The binder in this example, an antibody Fv, covers a largely helical surface of a DUF7079 domain-containing protein from Gammaproteobacteria. The helices and their adjoining loops present a mixture of charged and hydrophobic side chains. All structures and binding effects here are computed estimates that no experiment has tested.

Target sequence: MPPVDEWRVALWRALSELFLDTEPDTLTFDYVARVVLESGYRPEQVRQVLWAELYPVLAANLASVAGEWAGWSDAWLLEHIRPASEPARQGGHGSTAREIRRCWAEIAARLPTGFS

Starting Fv: VH: DVQLQESGPSLVKPSQTLSLTCSVTGDSVSNGYWSWIRKFPGNRLEYMGYVYYDGSAYYNPSLKSRISITRDTSKNQYYLDLNSVTTEDTATYYCANFARSYWGQGTLVTVSA VL: DIVLTQSPATLSVTPGNSVSLSCRASQSVSFLFHWYQQKSHESPRLLIKYADTLVSGIPSRFRGRGRGTRFRLSINSVETEDFGMYFCQQLSINTLTFGGGTKLEIK

Computed backbone of the complex, before any changes:
Amino acid sequence: MPPVDEWRVALWRALSELFLDTEPDTLTFDYVARVVLESGYRPEQVRQVLWAELYPVLAANLASVAGEWAGWSDAWLLEHIRPASEPARQGGHGSTAREIRRCWAEIAARLPTGFS
Amino acid sequence: DVQLQESGPSLVKPSQTLSLTCSVTGDSVSNGYWSWIRKFPGNRLEYMGYVYYDGSAYYNPSLKSRISITRDTSKNQYYLDLNSVTTEDTATYYCANFARSYWGQGTLVTVSA
Amino acid sequence: DIVLTQSPATLSVTPGNSVSLSCRASQSVSFLFHWYQQKSHESPRLLIKYADTLVSGIPSRFRGRGRGTRFRLSINSVETEDFGMYFCQQLSINTLTFGGGTKLEIK
């Protein structure tokens, strides 16, 4: 399994904002974009974190009746998220995946063009 | 075990181009982004710009017309070129990877006739 | 451009006492904000990222607070190794600027 470094945890925390039971805003997108840039991860690595690591675990929160709205701690993320060893499939389908793709487009617009 | 080391001239004449090299060991310039920062006499810091893993670069708008930051992945180095220098460009120049707290030791460049 | 104003310019303190350093931004930078330390004859090092997150390996006596335009760095029980320059940095997506620095010196 790939090692979990400080920047992978920072990416998990930042990108997890997209899965909260609240509407993300421009400040959220600015924050996430800065963490992506500062992490030094390549676009394909960031997409892998989003779609292979976070989405399978956190997407259910957006579909849950009693979804998380306040955020996940670093300790919780370390316990429940696993670094992916295989490329993610293209994201899911349905309304949840559409919303995550919309949010990602906002974030990518704030980053170098390879992130689109 | 990651080291960044600046090299280049310590004295440059006005109107010339200041050229510095950052040599990186223990990590690859193909990962992340790699920056140049300078510290003026009187302790003011200025970030100058960075080169990203794909070779694209970002420059501080105040330097945009004069600055170029490039890399050579085969030598594991990245470079600063600052054109048309004046005595106001006298500073200690650092190469750095901010996100990972990797910094070179800095090199003083004096611009003087 | 976003201007960062650090105060005071110089802060004299007896080791063991606590201090607080201020940085004000000319416009909101949210929490896109870092603190750096630079001791004599050393390269700068990152202390606090994103306003309040302590960098791995930095002593817990350092604490960052703030959001928007007003930011503070606190050092609880200053140690002799803490003397030096402290810089704030803002990281708006298209610009990066530093404050002018605060010199922390022995009283």
């Amino acid at each position: 399994m790939p090692p979990v470094d400080e920047w992978r945890v920072a990416l998990w925390r930042a990108l997890s904002e997209l899965f909260l039971d609240t509407e993300p805003d421009t400040l959220t997108f600015d924050y996430v974009a800065r963490v992506v840039l500062e992490s030094g991860y390549r676009p394909e690595q960031v997409r892998q974190v989003l779609w292979a690591e976070l989405y399978p675990v956190l997407a259910a929160n957006l579909a849950s009746v009693a979804g998380e709205w306040a955020g996940w701690s670093d300790a919780w993320l370390l316990e429940h998220i696993r670094p992916a060893s295989e490329p993610a499939r293209q994201g899911g389908h349905g309304s949840t995946a559409r919303e995550i793709r919309r949010c990602w487009a906002e974030i990518a617009a704030r980053l170098p063009t390879g992130f689109s | 075990d990651v080291q960044l080391q600046e090299s280049g001239p310590s004295l440059v004449k006005p109107s010339q181009t200041l050229s510095l090299t950052c040599s990186v060991t223990g990590d690859s310039v193909s990962n992340g982004y790699w920056s140049w920062i300078r510290k003026f006499p009187g302790n003011r810091l200025e970030y100058m710009g960075y080169v990203y893993y794909d070779g694209s670069a970002y420059y501080n708008p105040s330097l945009k017309s004069r600055i170029s930051i490039t890399r050579d992945t085969s030598k594991n180095q990245y470079y600063l070129d600052l054109n048309s220098v004046t005595t106001e460009d006298t500073a200690t120049y650092y190469c750095a990877n901010f996100a990972r707290s990797y910094w070179g030791q800095g090199t003083l460049v004096t611009v003087s006739a | 451009d976003i201007v960062l104003t650090q105060s005071p310019a110089t802060l004299s303190v007896t080791p063991g006492n606590s201090v607080s350093l201020s940085c004000r931004a000319s416009q909101s930078v949210s929490f896109l904000f870092h603190w750096y330390q630079q001791k004599s004859h050393e390269s700068p090092r990152l202390l606090i990222k994103y306003a309040d997150t302590l960098v791995s390996g930095i002593p817990s006596r350092f604490r960052g607070r703030g959001r928007g335009t007003r930011f503070r760095l606190s050092i609880n029980s200053v140690e002799t190794e803490d003397f030096g320059m402290y810089f704030c940095q803002q990281l708006s997506i298209n610009t990066l600027t530093f404050g002018g620095g605060t010199k922390l010196e022995i009283k």

Residues are numbered sequentially along each chain, without an antibody numbering scheme, and binder residues are marked heavy or light. Each mutant is made from the template, the best design so far. The first template is the starting Fv, which cannot be placed reliably on the target.

When it comes to heavy Y50R with light S92T, predicted binding gets worse. An aromatic ring in CDR-H2 gives way to a flexible cation, and CDR-L3 gains a methyl group. Neither design docks convincingly, so no contact explains the difference.

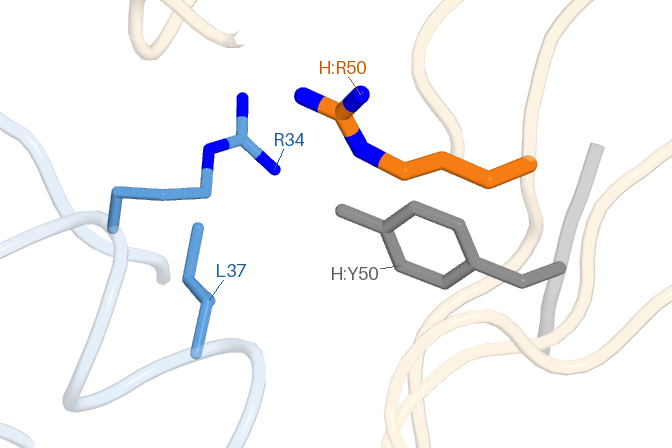
Heavy Y50R is shown with target Arg34 and Leu37, with the old side chain gray, the new one orange and target residues blue. Each close-up shows one of several predicted models, with close polar atoms joined by dashes; the discussion ignores those that don't recur across predictions.

If heavy R100G, light L91V and light N94F are introduced, binding is expected to weaken. CDR-H3 loses a charged side chain, while CDR-L3 has a leucine shortened and an amide replaced by a ring. The placement stays uncertain, and the three effects cannot be separated.

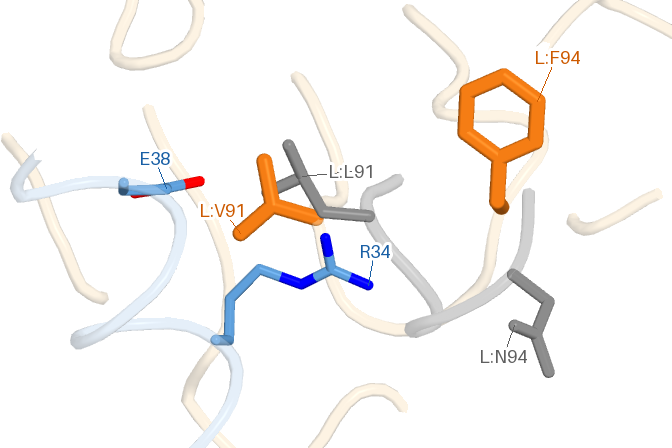
Light L91V and N94F are shown with target Arg34 and Glu38.

Heavy Y33K with light S30F, compared with the template, produces looser predicted binding. CDR-H1 trades a ring for a charge and CDR-L1 gains a bulky hydrophobe, but no dependable interface emerges.

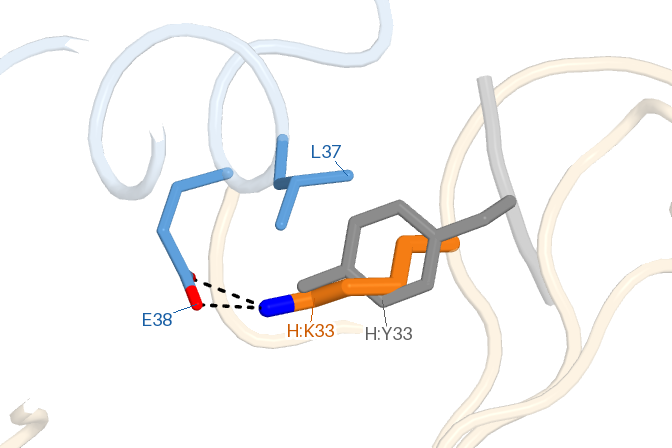
Heavy Y33K is shown with target Leu37 and Glu38.

For the mutant with heavy Y52K, light S56T and light L91I, computed affinity decreases. The lysine is the most drastic substitution, since the other two preserve polarity, but without a settled binding mode the cause is unknown.

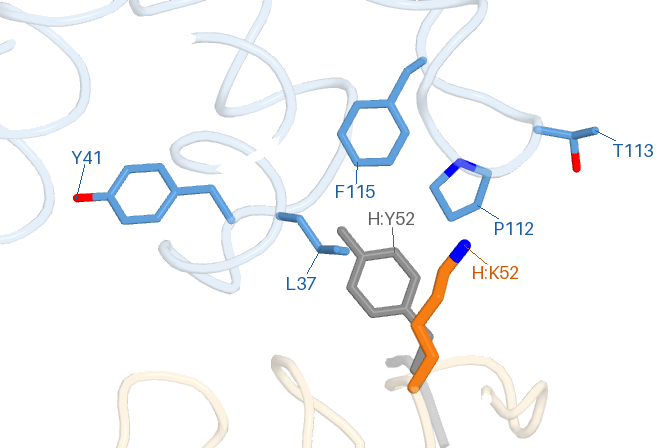
Heavy Y52K is shown with target Leu37, Tyr41, Pro112 and Phe115.

In comparison to the template, the binder carrying heavy Y33V, light Y50A and light S92Y shows a predicted loss of affinity. Rings leave CDR-H1 and CDR-L2, and one enters CDR-L3. The model again offers no trustworthy contacts.

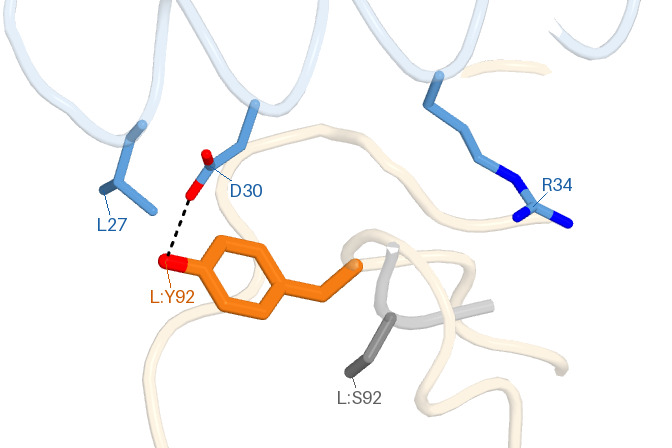
Light S92Y is shown with target Leu27, Asp30 and Arg34.

The mutant with heavy S30Q and light L91Q is built from the same template and is modelled as the weaker binder. One glutamine lengthens a polar side chain and the other replaces a hydrophobic one. The docking remains unresolved.

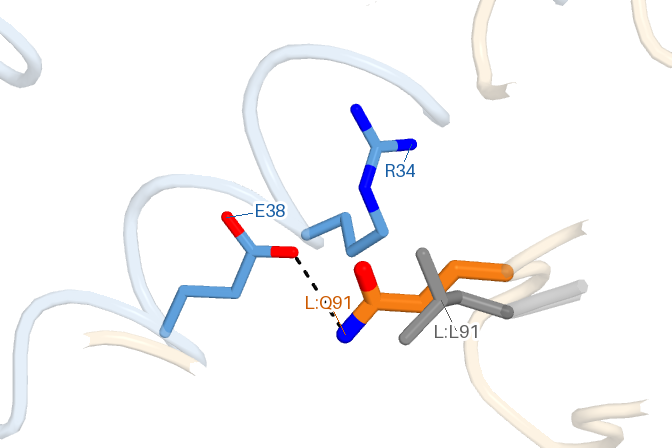
Light L91Q is shown with target Arg34 and Glu38.

With light S28I and light L91V, predicted binding gets better, and the Fv now takes up a defined position. Light Val91, in CDR-L3, lies against target Arg34 and hydrogen-bonds to it through its own backbone, while light Ile28 makes no lasting contact. The shorter valine may let the loop approach the arginine. Yet L91V also appeared in an earlier mutant that fared worse, so any benefit depends on context. Both changes enter the template.

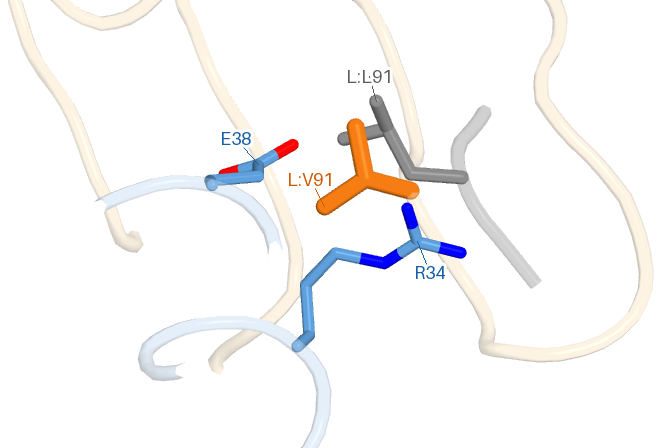
Light L91V is shown with target Arg34 and Glu38.

If heavy R100G and light F31Y are introduced, binding is expected to weaken sharply, and the defined placement is lost. In the template, heavy Arg100 only grazes target Trp7 and Ser39, and light Phe31 brushes target Tyr31. Such faint contacts do not explain so large a loss. Glycine might loosen CDR-H3, or the added hydroxyl might fit poorly.

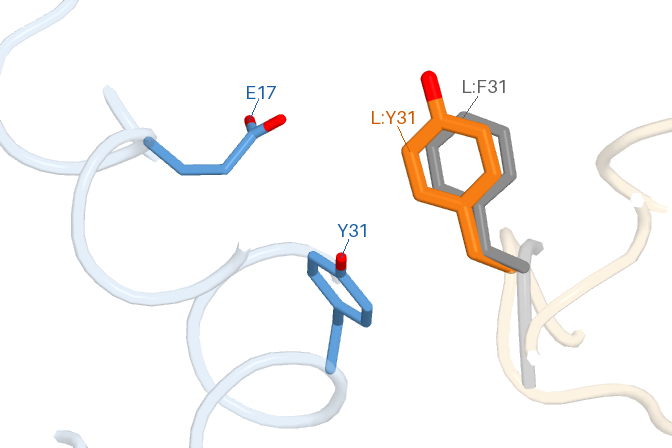
Light F31Y is shown with target Glu17 and Tyr31.

Heavy Y33D, heavy Y52I and light T53Q together produce far looser predicted binding, with no reliable docking. In the template, heavy Tyr33 rests on target Leu37 and Glu38, heavy Tyr52 covers target Pro112 and Phe115, and light Thr53 hydrogen-bonds to target Arg13. Removing both rings probably sacrifices hydrophobic packing, and the aspartate would bring a like charge toward target Glu38.

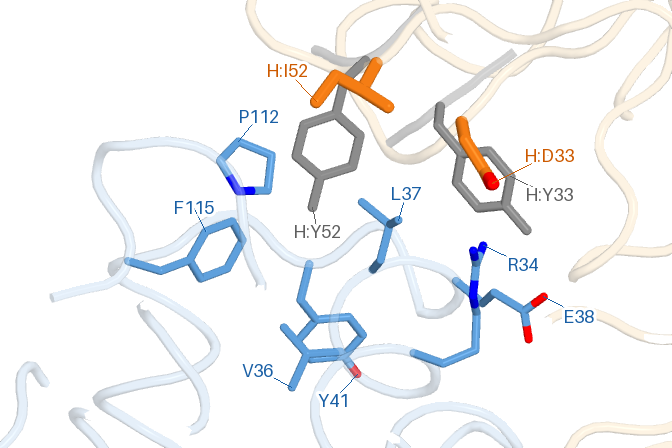
Heavy Y52I and Y33D are shown with target Leu37, Glu38, Pro112 and Phe115.

For the mutant with heavy R100Y and light T53S, computed affinity is roughly maintained. Light Ser53 keeps a hydroxyl and the hydrogen bond to target Arg13. Heavy Tyr100 makes no steady contact in place of the arginine's faint ones, while light Ile93 gains packing against target Ala33 and Arg34. The charge at heavy position 100 thus appears dispensable. The template is kept.

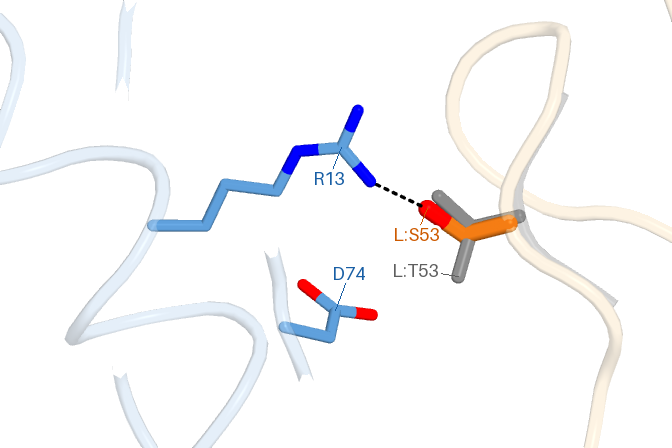
Light T53S is shown with target Arg13 and Asp74.

In comparison to the template, the binder carrying heavy S30D and heavy D54K shows a large predicted loss of affinity and no longer settles on the site. Heavy Ser30 had hydrogen-bonded to target Arg42 through its backbone, which aspartate could also do, and heavy Asp54 had only skimmed target Pro112. The contacts leave the loss unexplained, although the lysine might be unwelcome so near a positively charged loop.

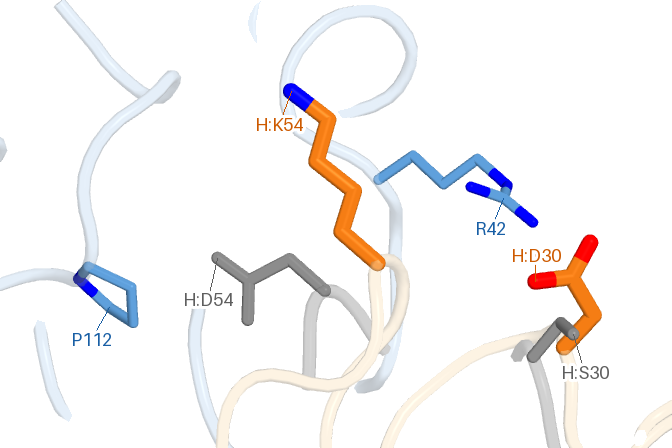
Heavy S30D and D54K are shown with target Arg42 and Pro112.

The mutant with light S30R and light T53Q is modelled as a stronger binder than the template. Light Ser30 had no consistent partner, whereas the long, positive arginine forms salt bridges with target Glu17 and Asp25, leans on target Leu27 and hydrogen-bonds to target Thr28. Light Gln53 exchanges the hydrogen bond to target Arg13 for packing against that residue and target Ala10. Light Tyr50 also shifts its packing from target Tyr31 to Ala10. The new charge pairing is the likeliest source of the gain, though it is not tested alone. Both changes are carried forward.

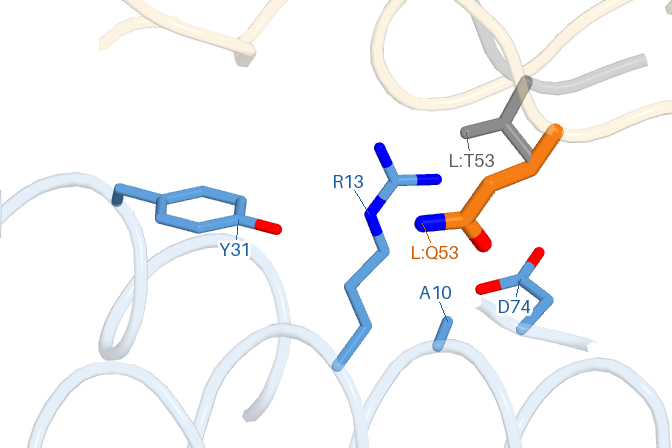
Light T53Q is shown with target Ala10, Arg13, Tyr31 and Asp74.

When it comes to heavy Y33N with light Q53D, predicted binding gets much worse, and the placement becomes uncertain. Heavy Tyr33 had covered target Leu37 and Glu38, and light Gln53 had lain against target Ala10 and Arg13. Both replacements are shorter and may fail to fill the space. Asparagine is neutral, which suggests that heavy position 33 needs packing surface as well as a compatible charge.

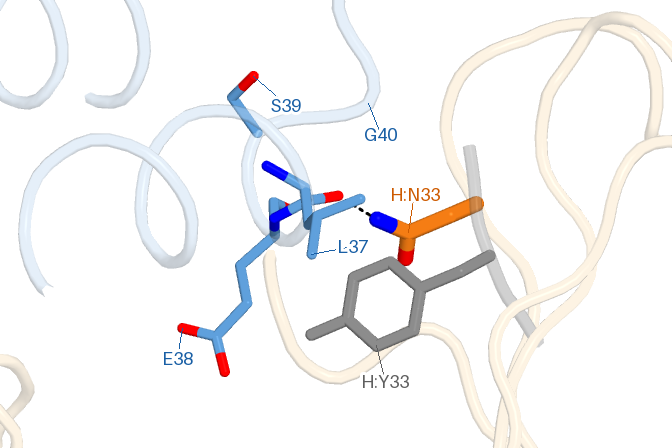
Heavy Y33N is shown with target Leu37, Glu38, Ser39 and Gly40.

If light V29I, F31H and Y50W are introduced, binding is expected to improve. Light Tyr50 had touched target Trp7, Ala10 and Val35 and hydrogen-bonded to target Glu38. The tryptophan instead spreads over target Tyr31, Arg34 and Val35, where its broader ring plausibly suits both the nonpolar groups and the arginine. Light His31 keeps the phenylalanine's contact with target Tyr31, and light position 29 remains without a steady partner.

Elsewhere, heavy Ala99 gains packing against target Glu38. Light Leu32 loses contact with target Arg34, and hydrogen bonds disappear between heavy Arg100 and the target Ser39 backbone and between light Arg30 and target Thr28. Better packing may outweigh these losses. All three changes join the template.

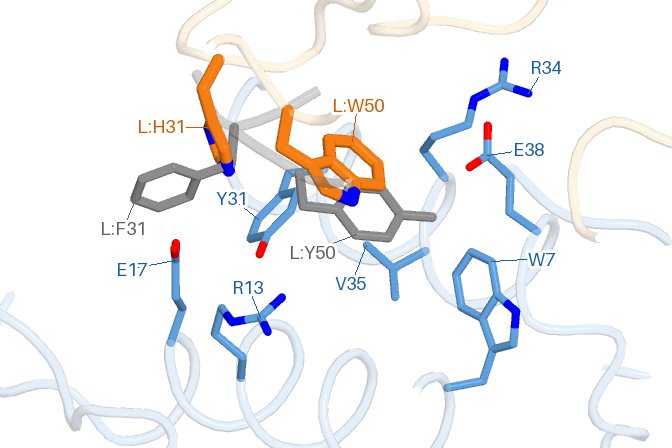
Light Y50W and F31H are shown with target Glu17, Tyr31, Arg34, Val35 and Glu38.

Heavy N31S with light I28S, compared with the template, produces tighter predicted binding. Heavy Asn31 had grazed target Arg42, and the serine makes no lasting contact. Light position 28 only brushes target Leu27 with either side chain. The gains lie elsewhere and may reflect a small repositioning: heavy Tyr50 meets target Pro112 and light Asn94 hydrogen-bonds to the target Arg110 backbone, although light Trp50 leaves target Tyr31. Both changes are kept, which restores the original light Ser28 and shows that isoleucine is not needed there in this background.

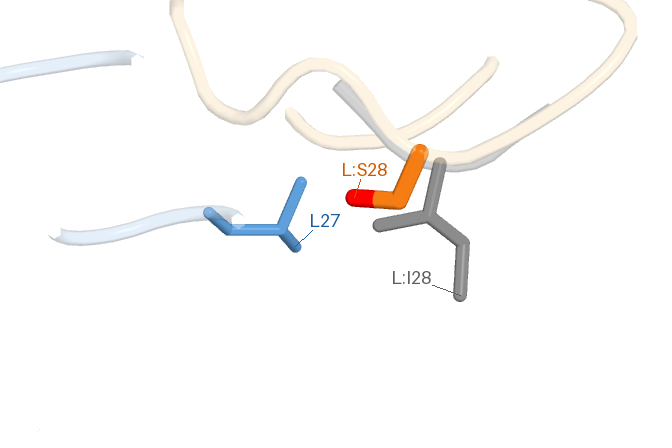
Light I28S is shown with target Leu27.

This mutant is the best design overall, with far better predicted binding than the start, although its modelled interface is only moderately certain. It carries heavy N31S and light V29I, S30R, F31H, Y50W, T53Q and L91V.

Final Fv: VH: DVQLQESGPSLVKPSQTLSLTCSVTGDSVSSGYWSWIRKFPGNRLEYMGYVYYDGSAYYNPSLKSRISITRDTSKNQYYLDLNSVTTEDTATYYCANFARSYWGQGTLVTVSA VL: DIVLTQSPATLSVTPGNSVSLSCRASQSIRHLFHWYQQKSHESPRLLIKWADQLVSGIPSRFRGRGRGTRFRLSINSVETEDFGMYFCQQVSINTLTFGGGTKLEIK

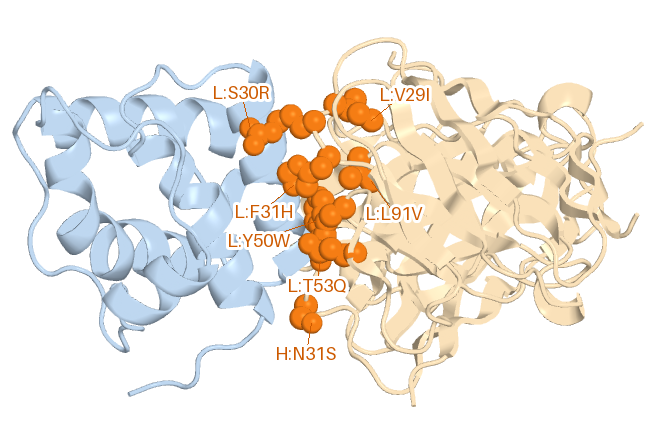
The final complex is shown with the target pale blue, the binder pale orange and side chains that differ from the start as orange spheres.

Against this target, the predictions favor aromatic coverage with well-placed polar contacts. Heavy Tyr33, Tyr50 and Tyr52 surround target Leu37 and between them reach target Glu38, Pro112 and Phe115, while heavy Tyr53 and the backbone of heavy Ser30 hydrogen-bond to target Arg42. Target Arg34 is held by a broad ring at light 50, a compact valine at light 91 and a hydrogen-bonding asparagine at light 94. A long cation at light 30 suits target Glu17, and light His31 and Leu32 pack against target Tyr31.

The predictions disfavor smaller or charged replacements for the tyrosines at heavy 33, 50 and 52. They also counsel caution with glycine at heavy 100 and with the pairing of heavy Asp30 and Lys54. Because every mutant combines changes, these preferences remain inferences about individual positions.